The target is an antibiotic biosynthesis monooxygenase, or one domain of it: MEYNAAFFGLQEVYFLVLKEEKGEQFALEMLKKVMERTLGKAYTFAGFRKGDPHSFARVVEGRDEAVGLHVEFPEVTERAIVYQFHTDPFPNLKGHVDSEKLDAAYMKFKVEFLLGKDWSYRTTKHLWNGDAYTEHVIEKK

The starting design is an 85-residue minibinder: GIDYDKLTSEQLMKFVMLLGGMILPIDDVSKMSIDELKEQAKILFRVFKKMGTKFSKVFSDFAIATLKEVLGLTDEEAKEKYDSS

Co-folded model of the target and the binder:
């Protein structure tokens, strides 16, 4: 699938207008709420086994590719997932919000919803820092 | 511009659902107070206006069509409302 510029562009502009009108924290909370509802429906429809890293990779890749994001999973094991964004989902938010705060709006949900509270993630590379891709390492505690 | 304070709850709900349908879940919109609906209507209209200018005329056309549908305006009236908002 091609990058869905209308879908992501709407989300970007909605965030920026919210930030201007209501402040950054409100904008991040609204983005989080929107992402939780939309991703939750998509993952539930696709079907997953909570706590299963292979199920995580399957449904996450399926949704990301459906909206035109190029992602890769170079490692998927019982204890760790390496999840890479080779397409920046929100390129027009660069410079307007901290990347870690923005990514948390959907990464915390993905990890907790699909895997559970005994998993966490950390960001090791980011497109906004000039890296070739954004990389999240998701690990069982 | 658009006087959101003169819109009914039904008009505001329709406005937010039409413009926000690709962004906001329907059940979240149905739970909004009239003040929240006014706020979201203002935000969403501005979003579509910006998208119409920076990305595609499709967004400005849709915002104008929404004004026509919700406010019962003619083409000319909706365009003027859009331009002045």
């Amino acid at each position: 699938m091609e990058y869905n510029a209308a879908f992501f562009g709407l989300q970007e502009v909605y965030f920026l207008v919210l930030k201007e009108e209501k402040g950054e924290q409100f904008a991040l909370e609204m983005l989080k709420k929107v992402m939780e509802r939309t991703l939750g429906k998509a993952y539930t429809f696709a079907g997953f086994r909570k706590g299963d890293p292979h199920s995580f990779a399957r449904v996450v890749e399926g949704r990301d590719e459906a909206v035109g994001l190029h992602v890769e999973f170079p490692e998927v094991t019982e204890r760790a997932i390496v999840y890479q964004f080779h397409t920046d989902p929100f390129p027009n938010l660069k410079g307007h919000v901290d990347s870690e705060k923005l990514d948390a709006a959907y990464m915390k949900f993905k990890v907790e919803f699909l895997l559970g509270k005994d998993w966490s993630y950390r960001t090791t590379k980011h497109l906004w820092n000039g890296d070739a891709y954004t990389e999240h390492v998701i690990e069982k505690k | 511009g658009i006087d959101y304070d003169k819109l009914t709850s039904e008009q505001l709900m329709k406005f937010v659902m039409l413009l926000g349908g690709m962004i906001l879940p329907i059940d979240d919109v149905s739970k909004m107070s009239i003040d929240e609906l006014k706020e979201q209507a203002k935000i969403l209209f501005r979003v579509f206006k910006k998208m119409g200018t920076k990305f595609s005329k499709v967004f400005s056309d849709f915002a104008i069509a929404t004004l026509k549908e919700v406010l019962g305006l003619t083409d000319e009236e909706a365009k003027e409302k859009y331009d002045s908002s």

The site is helical. Target residues L10, V13, Y14, V17 and L18 form a largely hydrophobic patch, bordered by small A5, A6 and G9 and by charged E20, E21, K22, K33 and R37. The binder covers it mainly with helix 3 and the loop after helix 1. All structures and binding effects here are computed predictions, and experiments might show otherwise.

The first step is Q40->W, in binder helix 3, where the glutamine hydrogen-bonds to target Y14. The edit seems to diminish predicted affinity, so the starting design remains the current lead. Tryptophan reaches target M30 but gives up the hydrogen bond, while binder D28 loses its salt bridge to target R37 and binder I43 loses contact with target V17. The new packing probably cannot repay those losses.

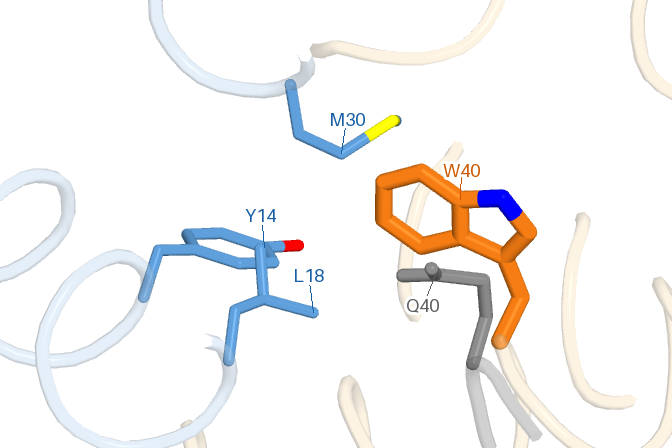
Q40->W is shown with the old side chain gray, the new one orange, and target Y14, L18 and M30 blue. These views use one predicted model apiece and draw its polar contacts as dashes; a bond that most other predictions lack is treated as absent in the text.

Q40->S replaces the same partner of target Y14 with a small polar residue. With serine introduced, predicted affinity falls sharply. No reliable bound arrangement emerges, so it is only an inference that serine is too short to reach the tyrosine.

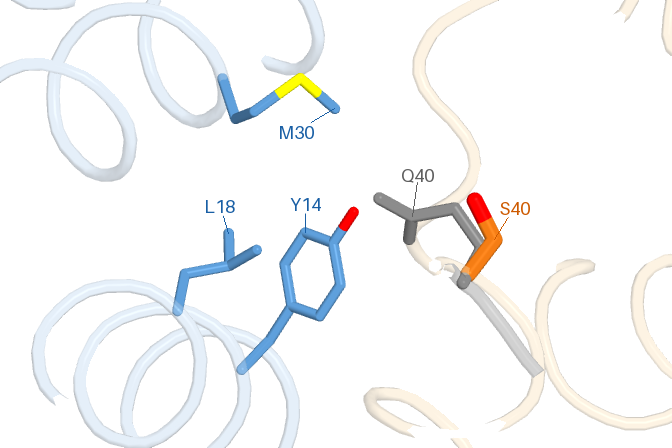
Q40->S is overlaid on the earlier pose, beside target Y14, L18 and M30.

I23->L alters a binder loop residue that rests against target L10 and Y14. The variant is predicted to bind more tightly and becomes the current lead. Leucine keeps both contacts and adds target Q11. Moving the branch point away from the backbone may let the same hydrophobic volume fit better.

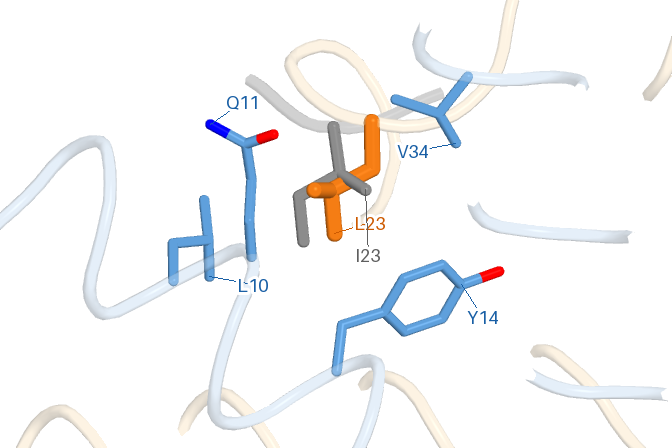
I23->L is shown with target L10, Q11, Y14 and V34.

I43->S changes a helix 3 residue lying against target Y14, V17, L18 and E21. If tested, it should come out far behind the current lead. The variant cannot be placed on the target with confidence, plausibly because a small hydroxyl group leaves the hydrophobic patch poorly covered.

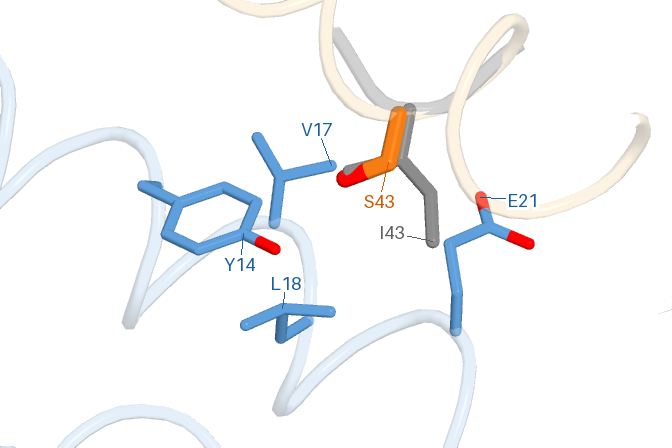
I43->S is overlaid on the earlier pose, among target Y14, V17, L18 and E21.

E39->D shortens a helix 3 residue that both packs against target K22 and forms a salt bridge with it. The edit seems to enhance predicted affinity and joins I23->L in the current lead. Aspartate keeps the bridge without the packing, and binder L23 loses target Q11. A shorter chain may sacrifice less freedom on pairing, though the contacts alone do not explain the gain.

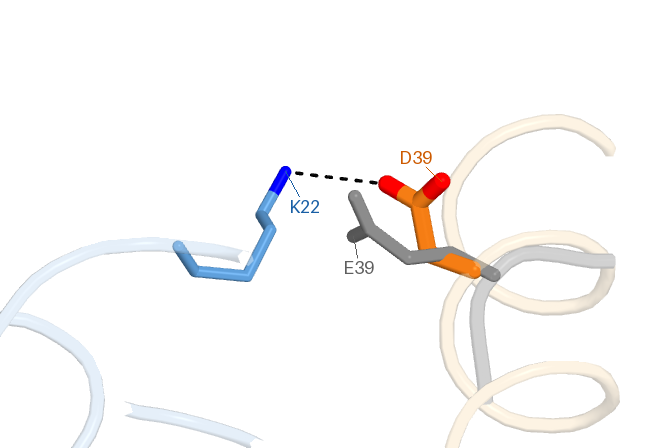
E39->D is shown beside target K22.

R46->V replaces a helix 3 arginine that leans on target V17 and forms salt bridges with target E20 and E21. With valine introduced, modelled affinity holds about steady, and the current lead keeps arginine. Valine loses both bridges but retains the packing, suggesting that these charge pairs bring little net benefit, as is common near solvent.

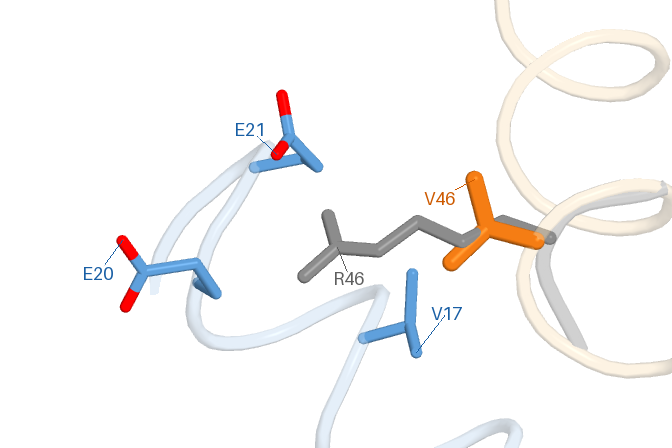
R46->V is shown with target V17, E20 and E21.

L24->K puts a charge in the binder loop, where leucine only grazes target Y14 and M30. The variant is predicted to bind much less tightly than the current lead. Lysine finds no stable partner on the target, and neighboring binder L23 loses a contact with target V34. Such small contact changes hardly explain the drop; the leucine may help hold the loop in shape.

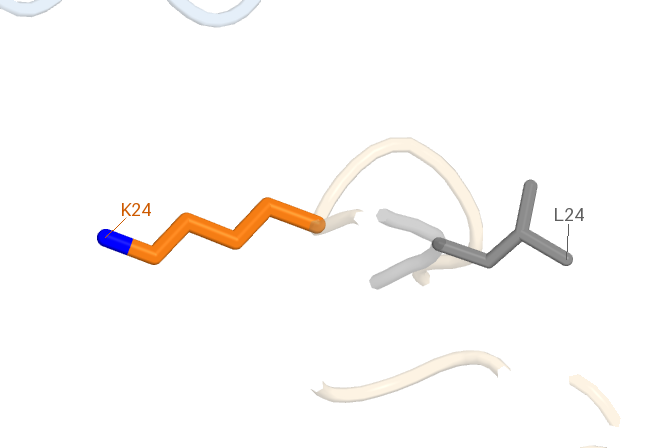
L24->K is shown with the old binder overlaid on the new pose and no target residue near enough to draw.

F55->K changes a residue late in helix 3 whose ring lies on target A5 and A6. If tested, it should come out behind the current lead. Lysine merely brushes target A5, and its positive charge may be unwelcome there.

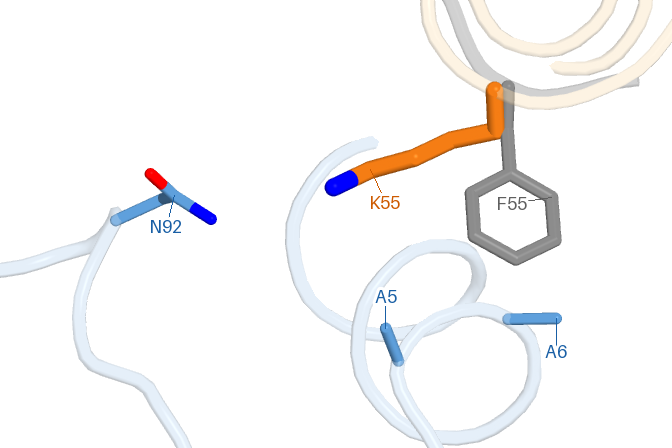
F55->K is shown with target A5, A6 and N92.

L23->R replaces the loop leucine, which in the current lead touches target L10, Y14 and V34. The edit seems to diminish predicted affinity greatly. Of those partners, arginine keeps only L10. Binder L24 settles against target Y14, binder P25 shifts from target R37 to K33 and V34, and binder F48 loses target L10. A charge in this hydrophobic spot probably forces the loop to rearrange.

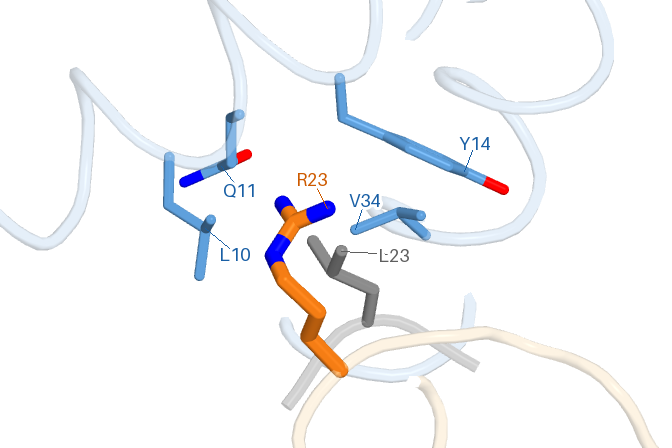
L23->R is shown among target L10, Q11, Y14 and V34.

F55->D swaps the ring over target A5 and A6 for a short acid. With aspartate introduced, computed affinity holds roughly steady, and the current lead is unchanged. Aspartate makes no lasting target contact, so the ring's packing looks dispensable. Lysine's penalty may therefore reflect its charge or length, which the contacts cannot settle.

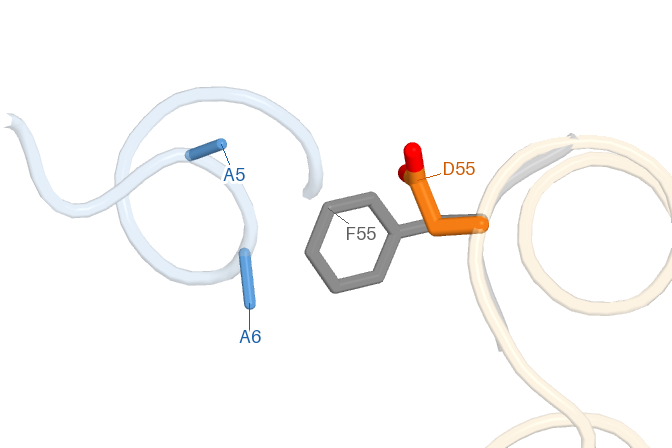
F55->D is shown beside target A5 and A6.

R46->A trims the arginine that meets target V17, E20 and E21 to a methyl group. The variant is expected to bind less tightly than the current lead. Alanine has no salt bridges and scarcely reaches target V17. Since valine also lacks the bridges and is tolerated, lost packing is the likelier cause.

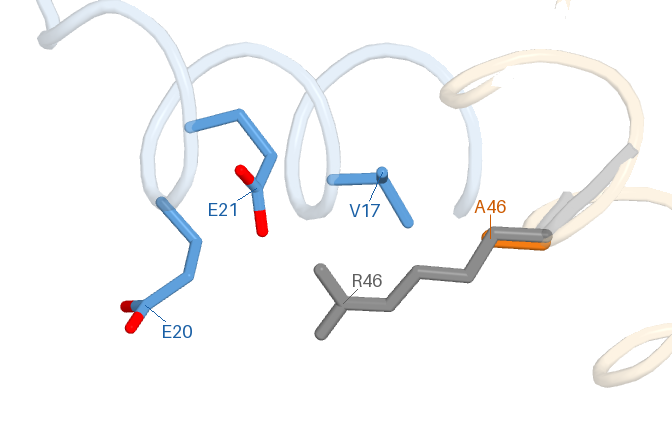
R46->A is shown with target V17, E20 and E21.

L23->V shortens the loop residue that sits against target L10, Y14 and V34. If tested, it should trail the current lead. Valine holds the first two but misses V34, and a salt bridge gained between binder D27 and target R37 does not appear to compensate. The position probably needs reach as well as hydrophobicity.

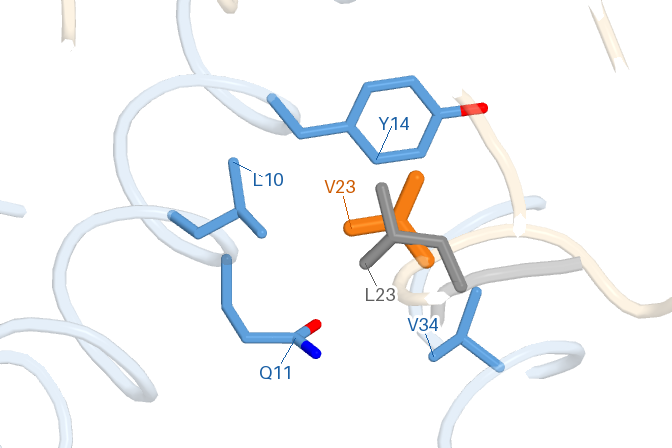
L23->V is shown with target L10, Q11, Y14 and V34.

K50->I replaces a helix 3 lysine lying across target V13 and V17. The edit seems to enhance predicted affinity and is carried into the current lead. Isoleucine touches only target V13, while binder D28 gains a salt bridge to target K33. Removing a charge from beside the hydrophobic patch may help, as may the distant bridge.

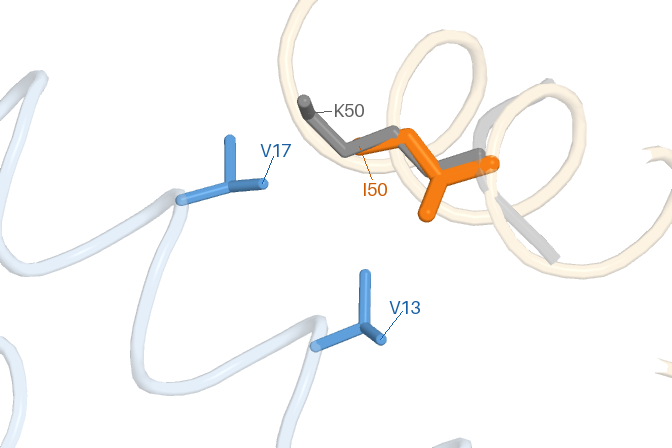
K50->I is shown beside target V13 and V17.

V47->T brings a hydroxyl to a helix 3 position that contacts target V13, Y14 and V17. With threonine introduced, predicted affinity stays about the same, and the current lead keeps valine. Threonine retains target V13 and Y14, probably because its shape so closely matches valine's.

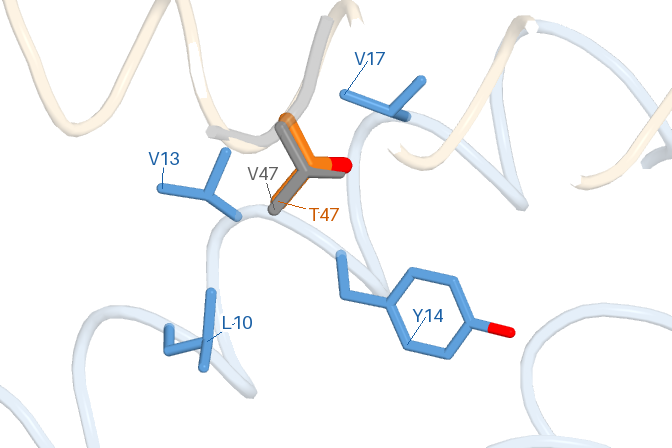
V47->T is shown among target L10, V13, Y14 and V17.

F55->M exchanges the ring, now against target A5 and G9, for a flexible nonpolar chain. The variant is predicted to bind about as tightly as the current lead and is not adopted. Methionine touches target A5 and A6. Elsewhere, binder G21 loses its backbone hydrogen bond to target R37, and binder D28 its bridge to target K33. The ring again appears optional.

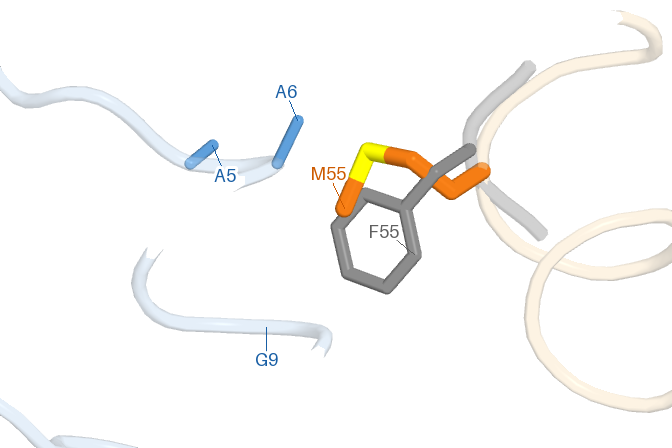
F55->M is shown with target A5, A6 and G9.

L23->W enlarges the loop residue that meets target L10, Y14 and V34. If tested, it should come out about level with the current lead, so leucine stays. Tryptophan keeps those partners, adds packing and a hydrogen bond with target Q11, and makes a backbone hydrogen bond to target R37. Binder M22 takes over from binder G21 in bonding to that arginine, and binder F59 reaches target L10. The cost of fitting a larger ring may offset the extra contacts.

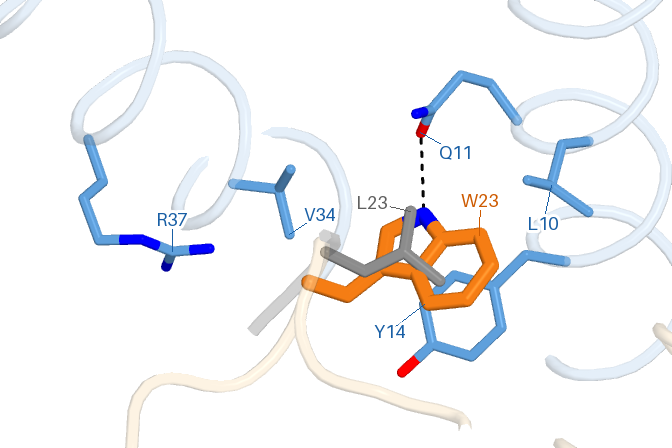
L23->W is shown among target L10, Q11, Y14, V34 and R37.

The best design of the series carries I23->L, E39->D and K50->I, and is predicted to bind far better than the start: GIDYDKLTSEQLMKFVMLLGGMLLPIDDVSKMSIDELKDQAKILFRVFKIMGTKFSKVFSDFAIATLKEVLGLTDEEAKEKYDSS

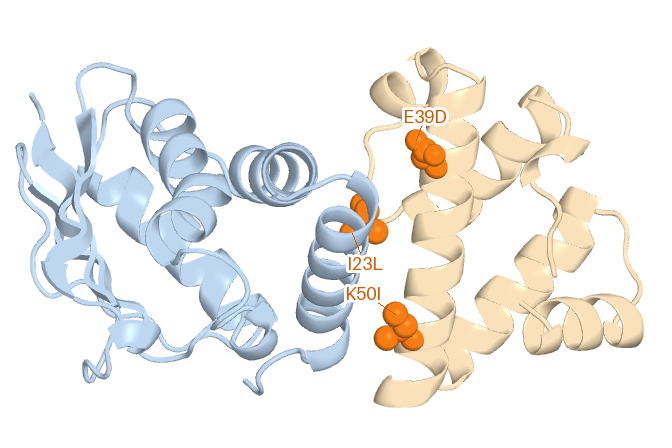
The final complex has the target in pale blue and the binder in pale orange, with I23->L, E39->D and K50->I as orange spheres.

The predictions favor a binder that covers target L10, V13, Y14, V17 and L18 with nonpolar side chains. Binder L23, I43, L44, V47, F48, I50 and M51 supply that cover, although L44, F48 and M51 are not varied here. Binder position 23 does best with leucine or tryptophan, both of which reach target V34. Position 50 prefers isoleucine to lysine, and position 47 accepts valine or threonine.

Around this core, the predictions favor binder Q40 for its hydrogen bond to target Y14, and binder D39 opposite target K22. Binder position 46 appears to need enough bulk to pack against target V17, with charge optional, while position 55 accepts phenylalanine, methionine or aspartate. The binder edits they disfavor most are serine at 40 or 43, arginine at 23 and lysine at 24, even though L24 makes little direct contact. Tryptophan at 40, valine at 23, alanine at 46 and lysine at 55 carry smaller but clear predicted costs.